The target was Toxin RelE4, from Phyllobacteriaceae.

Target sequence: MRLRYTLPALADLEGILDHIAAESPSAAKKVAKRIKVITELLQRHPEVGRLTDEDGIRRINTRPYPYLIFYEHGGDEVVIHAVRHGARDPADMQGYGGS

Starting binder: SEEDEFVEDLIERAEDLGYEVSEEQAEKAYEVLMKKVIKLANEYNLDFSLYGLKVEPEGGLLRVSMVYEGDEEYDEEERERIKATYYLKPQ

The predicted pose of the binder on its target:
């Protein structure tokens, strides 16, 4: 399937990676690589993320990193809507991850 | 890729147990287990990325499992139901 980021999702990703890179450029590269592996998995198996309370919106973890990718799929396309820091607290599992 | 990481991990874990697993065998295990895990993840609304690989010896075979490692309040019986397993005869 084709992969597309919304403008807000691109801003999320750039903000996360820039923040990490300010402390460690190599850590930012590792996180970016993990996100790429996950989004490539979504292109082959878009149903692997769990459904959220928002209709059609799924989320997937970037383990071992604390980020959640929020996306939907339909037709021949996966659309990344947000990349957010998921608090590791189980309470955050009832909605979008924290910001 | 996710498949490449699984294949490498399975071969390495098998070697640690004293068994040889070919790349083709590991690719077959991935195909079977991925299909099972996707079905389970959809049925129970689980995040695939929270599944982990487990490899155990069993009677001359290798028991290759995908085990759900998320925080949900599942008991042992429930965790067994959402586990996917494939038996592999090593080289």
């Amino acid at each position: 399937m084709r992969l597309r980021y919304t403008l807000p999702a691109l801003a999320d990703l750039e903000g996360i990676l820039d923040h990490i890179a300010a402390e460690s450029p190599s850590a930012a590269k590792k996180v970016a690589k993990r996100i790429k592996v996950i989004t490539e998995l979504l292109q082959r198996h878009p149903e692997v993320g769990r459904l959220t309370d928002e209709d059609g919106i799924r989320r997937i973890n970037t383990r071992p990193y604390p980020y959640l990718i929020f996306y939907e799929h339909g037709g021949d396309e996966v659309v990344i809507h947000a990349v957010r820091h998921g608090a590791r607290d189980p309470a955050d599992m009832q909605g979008y991850g924290g910001s | 890729s996710e498949e490449d990481e699984f294949v490498e991990d399975l071969i390495e874990r098998a070697e640690d147990l004293g068994y040889e697993v070919s790349e083709e065998q590991a690719e077959k295990a991935y195909e079977v287990l991925m299909k099972k895990v996707i079905k389970l993840a959809n049925e129970y609304n689980l995040d695939f990325s929270l599944y982990g690989l487990k490899v155990e010896p069993e009677g001359g075979l290798l028991r290759v499992s995908m085990v759900y490692e998320g925080d949900e309040e599942y008991d042992e019986e429930e965790r067994e139901r959402i586990k996917a397993t494939y038996y592999l005869k090593p080289q």

All structures and binding effects here were computed rather than measured, so they may be mistaken.

The first candidate, N45→I, was expected to weaken binding greatly. In the starting binder, this loop asparagine lay against target R50 and L51 and hydrogen-bonded to the L51 backbone. An isoleucine side chain cannot make that bond, which may be why the variant had no reliable placement on the target. The starting design remained the parent, meaning the best design so far.

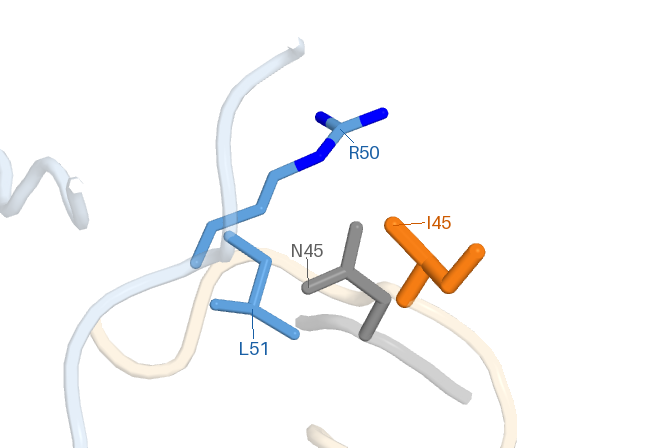
N45→I beside target R50 and L51, with the old side chain in gray, the new one in orange and target residues in blue. Dashes in these pictures mark polar contacts in a single prediction; the text follows the consensus of the predictions, so the two can differ.

There was reason to expect that D47→H made binding much weaker. The binder's loop aspartate had rested on target I60 and hydrogen-bonded to the backbone of target N61. A small carboxylate suits a backbone NH, and the bulkier histidine probably could not reproduce that fit. No convincing complex emerged.

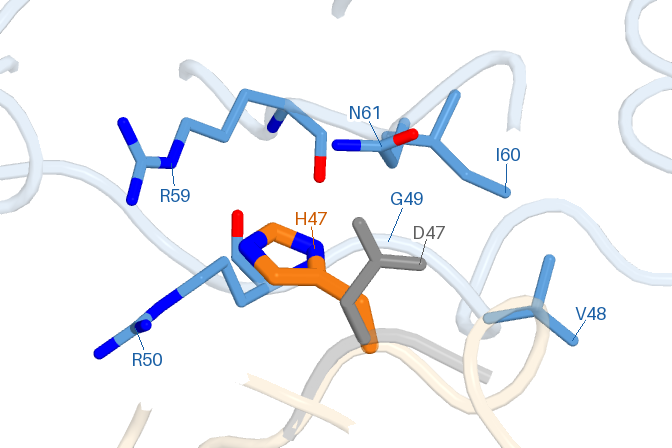
D47→H laid onto the parent's pose, near target V48 to R50 and R59 to N61.

Next to the parent, the candidate with I38→R, L46→W and E69→W was predicted to bind far worse. Binder I38, in the second helix, had touched target H45, E47 and V48. In the binder's loops, L46 had grazed target V48 to R50, and E69 had formed a salt bridge with target R63. All the replacements added bulk, but without a trustworthy pose none could be singled out.

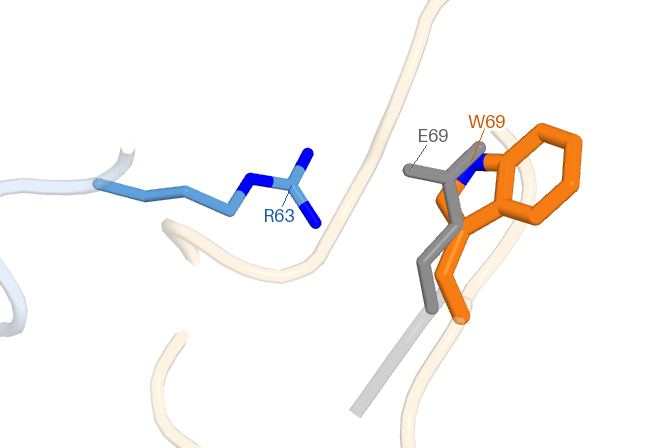
E69→W laid onto the parent's pose, with target R63.

Following the loop edits S1→Y, F48→Y and D71→L, the binder was modelled as binding far less tightly, and its placement became uncertain. Binder S1 and D71 had made no steady contact, whereas F48 had sat against target L41 and V48 and shared a backbone hydrogen bond with V48. Putting a hydroxyl on that greasy patch was a plausible cause, though never tested alone.

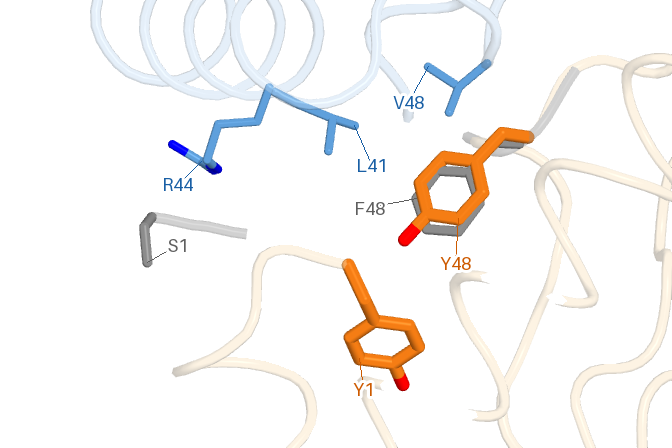
F48→Y and S1→Y, with target L41, R44 and V48.

Together, N42→K, L46→P and E69→Y were expected to weaken binding severely. Binder N42, in the second helix, had leaned on target E47. Proline might have distorted the binding loop, and tyrosine removed the charge that paired with target R63, but the variant's pose was too doubtful to check either idea.

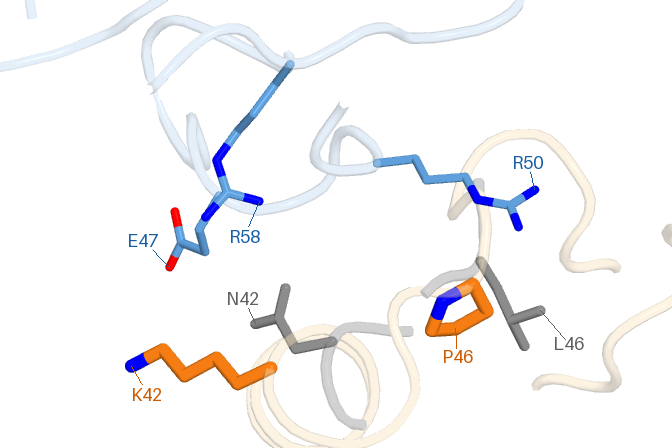
N42→K and L46→P, with target E47, R50 and R58.

There was reason to expect that E5→D, in the binder's first helix, made binding neither stronger nor weaker. The shorter acid lost the salt bridge to target R34 and only brushed target V37, suggesting that the bridge contributed little. The parent was kept.

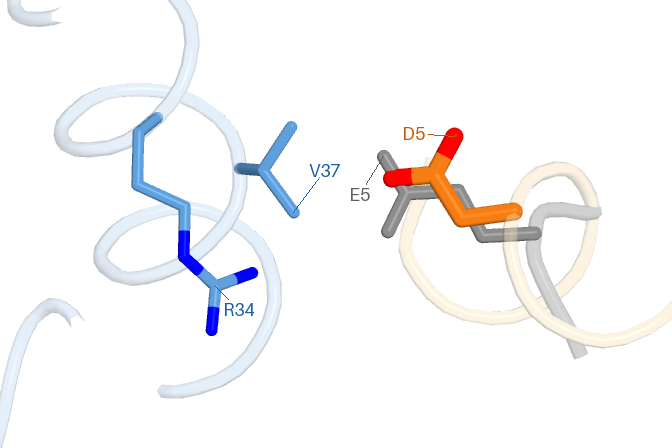
E5→D, with target R34 and V37.

Compared with the parent, the E2→Q candidate bound about equally well in the prediction. The first-helix glutamate had lain against target L41, while glutamine only skimmed target V37 and L41. The negative charge seemed dispensable, but the edit was not carried forward.

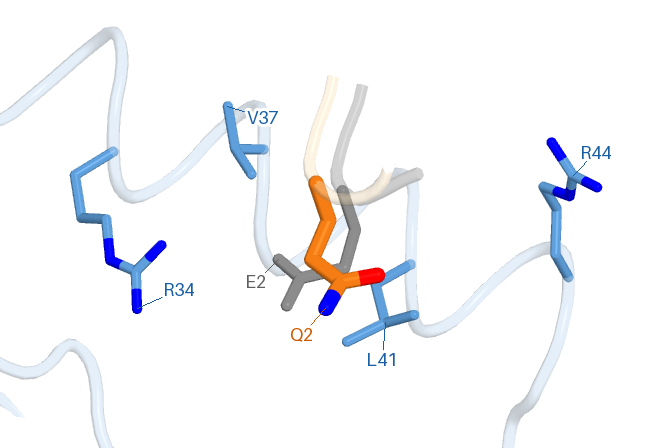
E2→Q, with target R34, V37, L41 and R44.

After L50→E, G59→N and E69→Y, all in loops, the binder was predicted to hold the target less tightly. Binder position 50 exchanged its contact with target N61 for a salt bridge to target R63. Binder Y69 gave up the original R63 bridge and met target Y96, while position 59 stayed out of steady contact. The new contacts apparently did not repay what was lost.

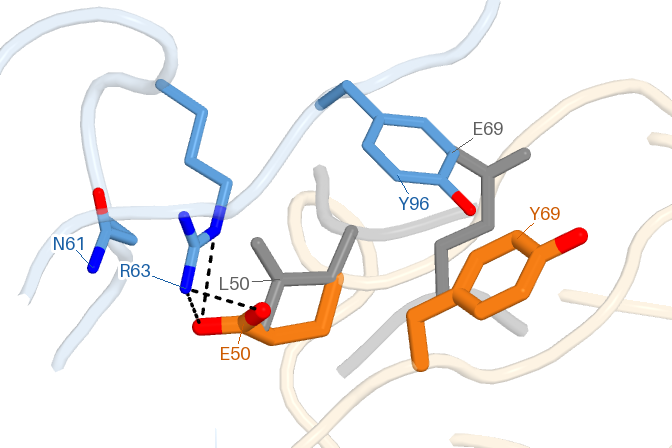
L50→E and E69→Y, with target N61, R63 and Y96.

S1→E was expected to weaken binding. The serine at the binder's N-terminus had no steady partner, and the glutamate only just reached target V37. So slight a contact did not explain the decline.

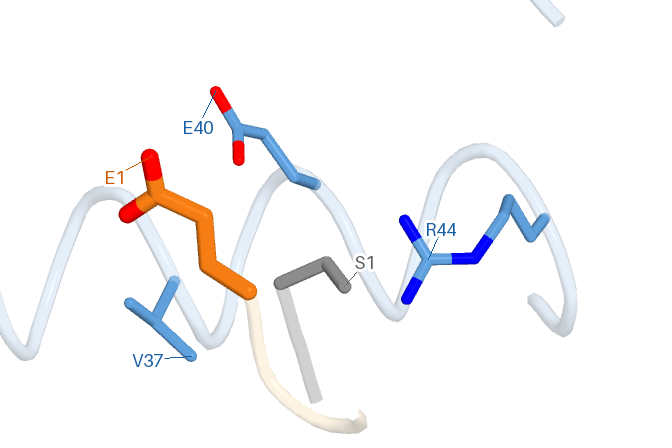
S1→E, with target V37, E40 and R44.

The prediction for E5→M, L46→Y and F48→D was much weaker binding. No dependable pose remained. The edits removed the acid facing target R34, enlarged a binder loop residue and put a charge where phenylalanine had covered target L41 and V48. That last change looked the least suitable chemically, although its share was unknown.

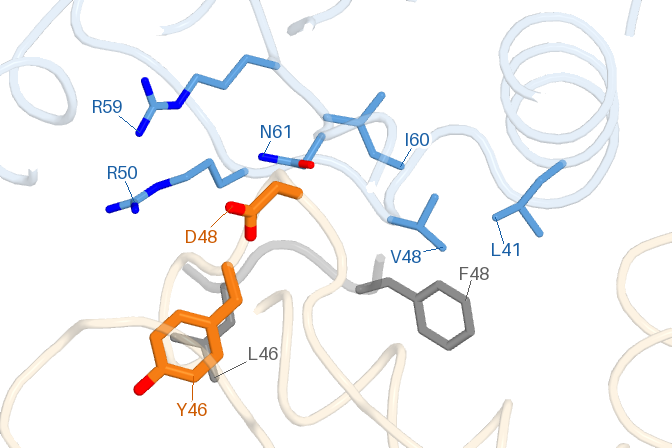
F48→D and L46→Y laid onto the parent's pose, with target L41, V48, R50 and R59 to N61.

Next to the parent, the candidate carrying E2→Y, A41→V and N42→L was predicted to bind better. Binder Y2 covered target V37 as well as L41. In the binder's second helix, V41 reached target V48, where alanine had made no steady contact, and L42 kept the contact with target E47. Meanwhile, binder I38 lost target V48, and binder N45 stopped resting on target L51. Broader hydrophobic coverage plausibly outweighed those losses, though no single edit could take the credit. This candidate became the parent.

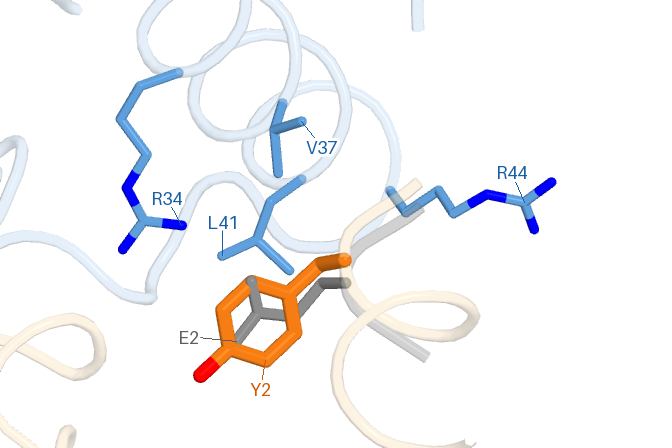
E2→Y, with target R34, V37, L41 and R44.

Following F48→L, the binder was expected to bind more tightly. Leucine preserved the backbone hydrogen bond and the packing with target V48, but no longer reached target L41, and binder M34 lost its contact with target H45. Those losses did not explain a gain, though perhaps the smaller side chain fitted more easily now that binder Y2 and V41 shared the patch. The edit was carried forward into a new parent.

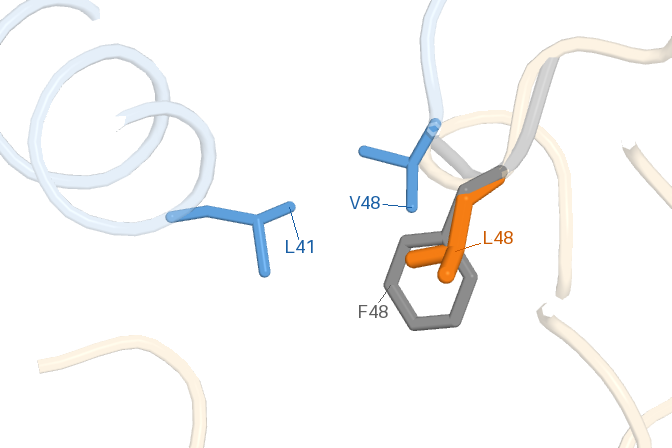
F48→L, with target L41 and V48.

S49→G was expected to leave binding about as it was. The loop serine had touched target I60 and hydrogen-bonded to the backbone of target N61, whereas glycine made only glancing contacts. Binder D47 also traded a hydrogen bond to N61 for simple packing. The serine side chain thus seemed nonessential, but the parent retained it.

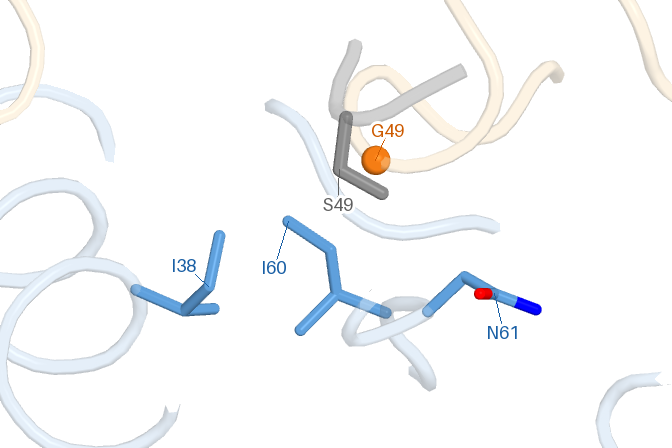
S49→G, with target I38, I60 and N61.

There was reason to expect that L46→V, Y68→L and E69→A made binding far weaker. Binder position 46 remained marginal. However, the hydrogen bond from binder Y68, in the second strand, to target R50 disappeared, as did the salt bridges from binder E69 to target R63 and from the unedited binder E72 to R50. Stripping polar partners from both arginines probably accounted for the damage.

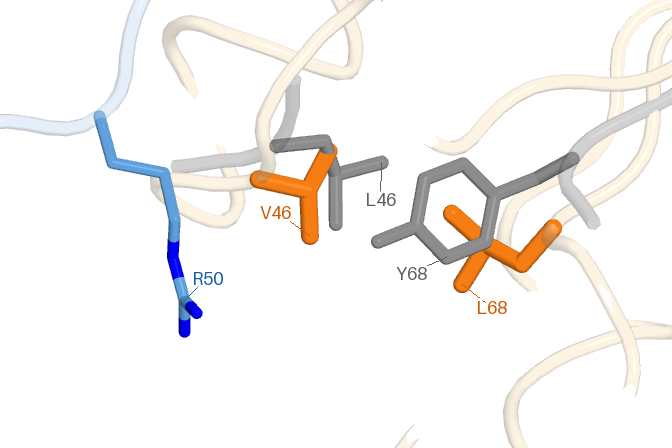
L46→V and Y68→L, with target R50.

Against the parent, the I38→F candidate was computed to bind worse. The ring kept target H45 and gained target V48 but lost target E47, while binder L48 picked up target L41. The new hydrophobic contacts did not pay off, possibly because the larger ring disturbed how the second helix sat on this target loop.

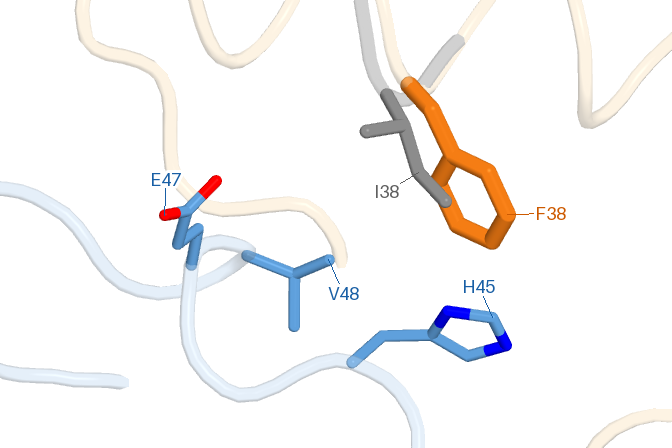
I38→F, with target H45, E47 and V48.

With E69→W alone, the binder was predicted to bind less tightly. Tryptophan merely grazed target R63, where glutamate had formed a salt bridge. This isolated edit suggested that the charge pair mattered, consistent with the declines in every earlier candidate that replaced binder E69.

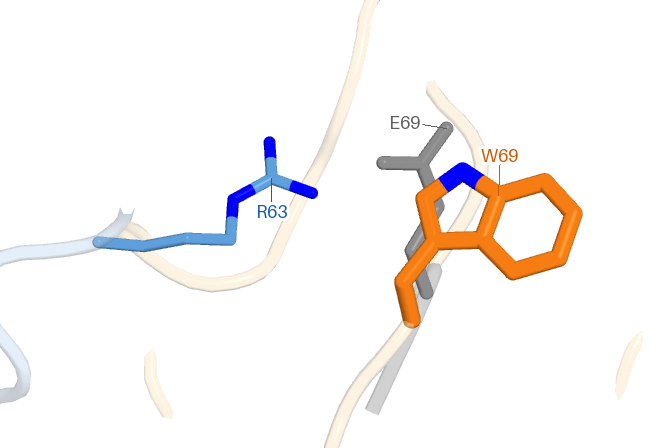
E69→W, with target R63.

E5→G was expected to leave binding essentially unchanged. Glycine gave up both the salt bridge to target R34 and a contact with target V37, while binder E69 gained packing against target R63. As with the aspartate earlier, the R34 bridge appeared expendable. The parent stayed as it was.

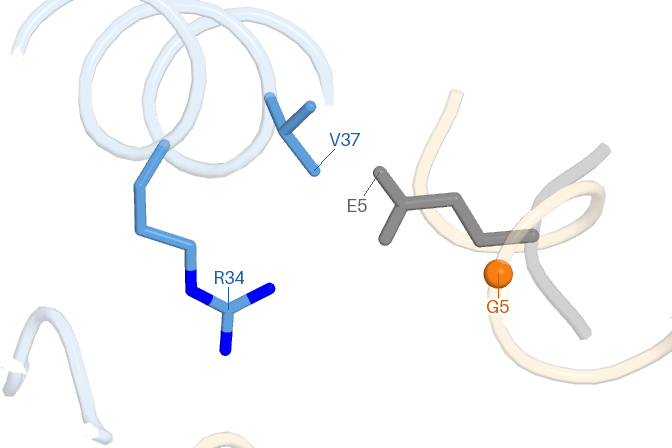
E5→G, with target R34 and V37.

There was reason to expect much weaker binding from L48→E. The binder adopted a different pose, in which the glutamate touched target L41, formed a salt bridge with target R44 and hydrogen-bonded to target H45. The backbone bond and packing with target V48 were gone. The charge presumably favored polar partners at the cost of the loop's original seat.

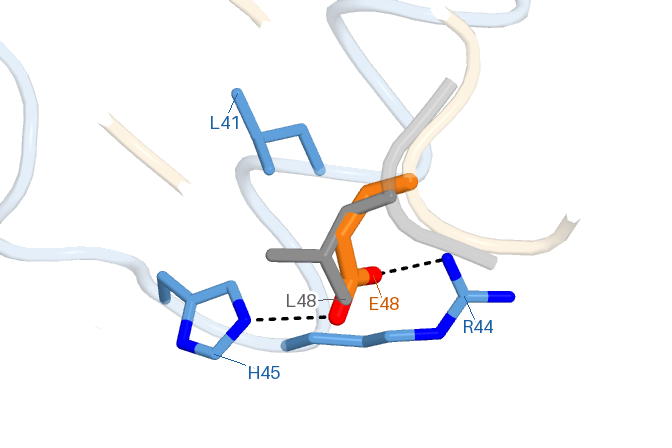
L48→E with the parent laid onto the new pose, showing target L41, R44 and H45.

Next to the parent, the L42→K candidate was predicted to bind better, and the edit was kept. Both side chains lay against target E47, so the contacts alone did not explain the gain. Lysine can pack with its long stem while bringing positive charge near an acid, which may have helped, although no salt bridge was modelled. The earlier candidate with K42 had a different parent and also carried L46→P and E69→Y, any of which could have masked a benefit.

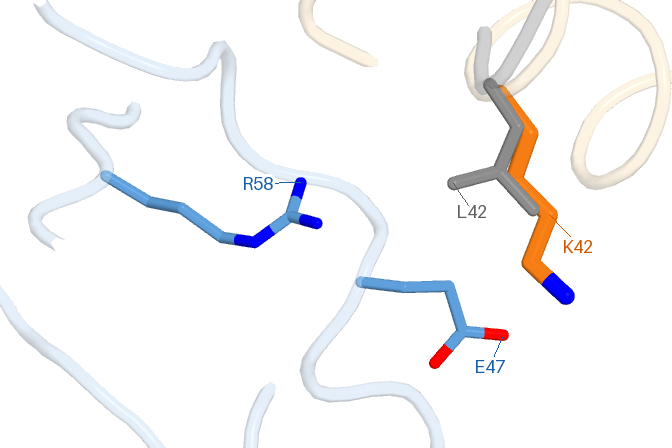
L42→K, with target E47 and R58.

That candidate was the best overall, with predicted binding far better than the start and a confidently modelled interface. Its net edits were E2→Y, A41→V, N42→K and F48→L.

Final binder: SYEDEFVEDLIERAEDLGYEVSEEQAEKAYEVLMKKVIKLVKEYNLDLSLYGLKVEPEGGLLRVSMVYEGDEEYDEEERERIKATYYLKPQ

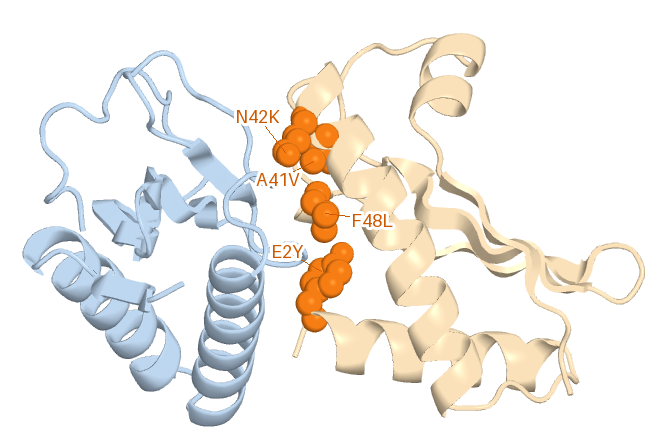
The whole final complex, with the target in pale blue, the binder in pale orange and the side chains changed by E2→Y, A41→V, N42→K and F48→L as orange spheres.

Overall, the predictions favored a binder loop that hydrogen-bonded to the target's backbone. That meant small polar side chains at binder N45 and D47, facing target L51 and N61, and a hydrophobic residue at binder position 48 against target V48, with leucine preferred to phenylalanine. Around that loop, they favored covering target V37, L41 and V48 with binder Y2 and V41, which were tested only as part of a group. Near target H45 and E47, they preferred isoleucine at binder position 38 and lysine at 42. They also favored polar partners for the target's arginines: binder E69 for R63 and, on less direct evidence, binder Y68 and E72 for R50.

Binder positions 5 and 49 tolerated losing their side chains. The changes predicted to be worth avoiding in the binder were an acid at 48 or 1, isoleucine at 45, histidine at 47, a bulky phenylalanine at 38 and loss of the acid at 69.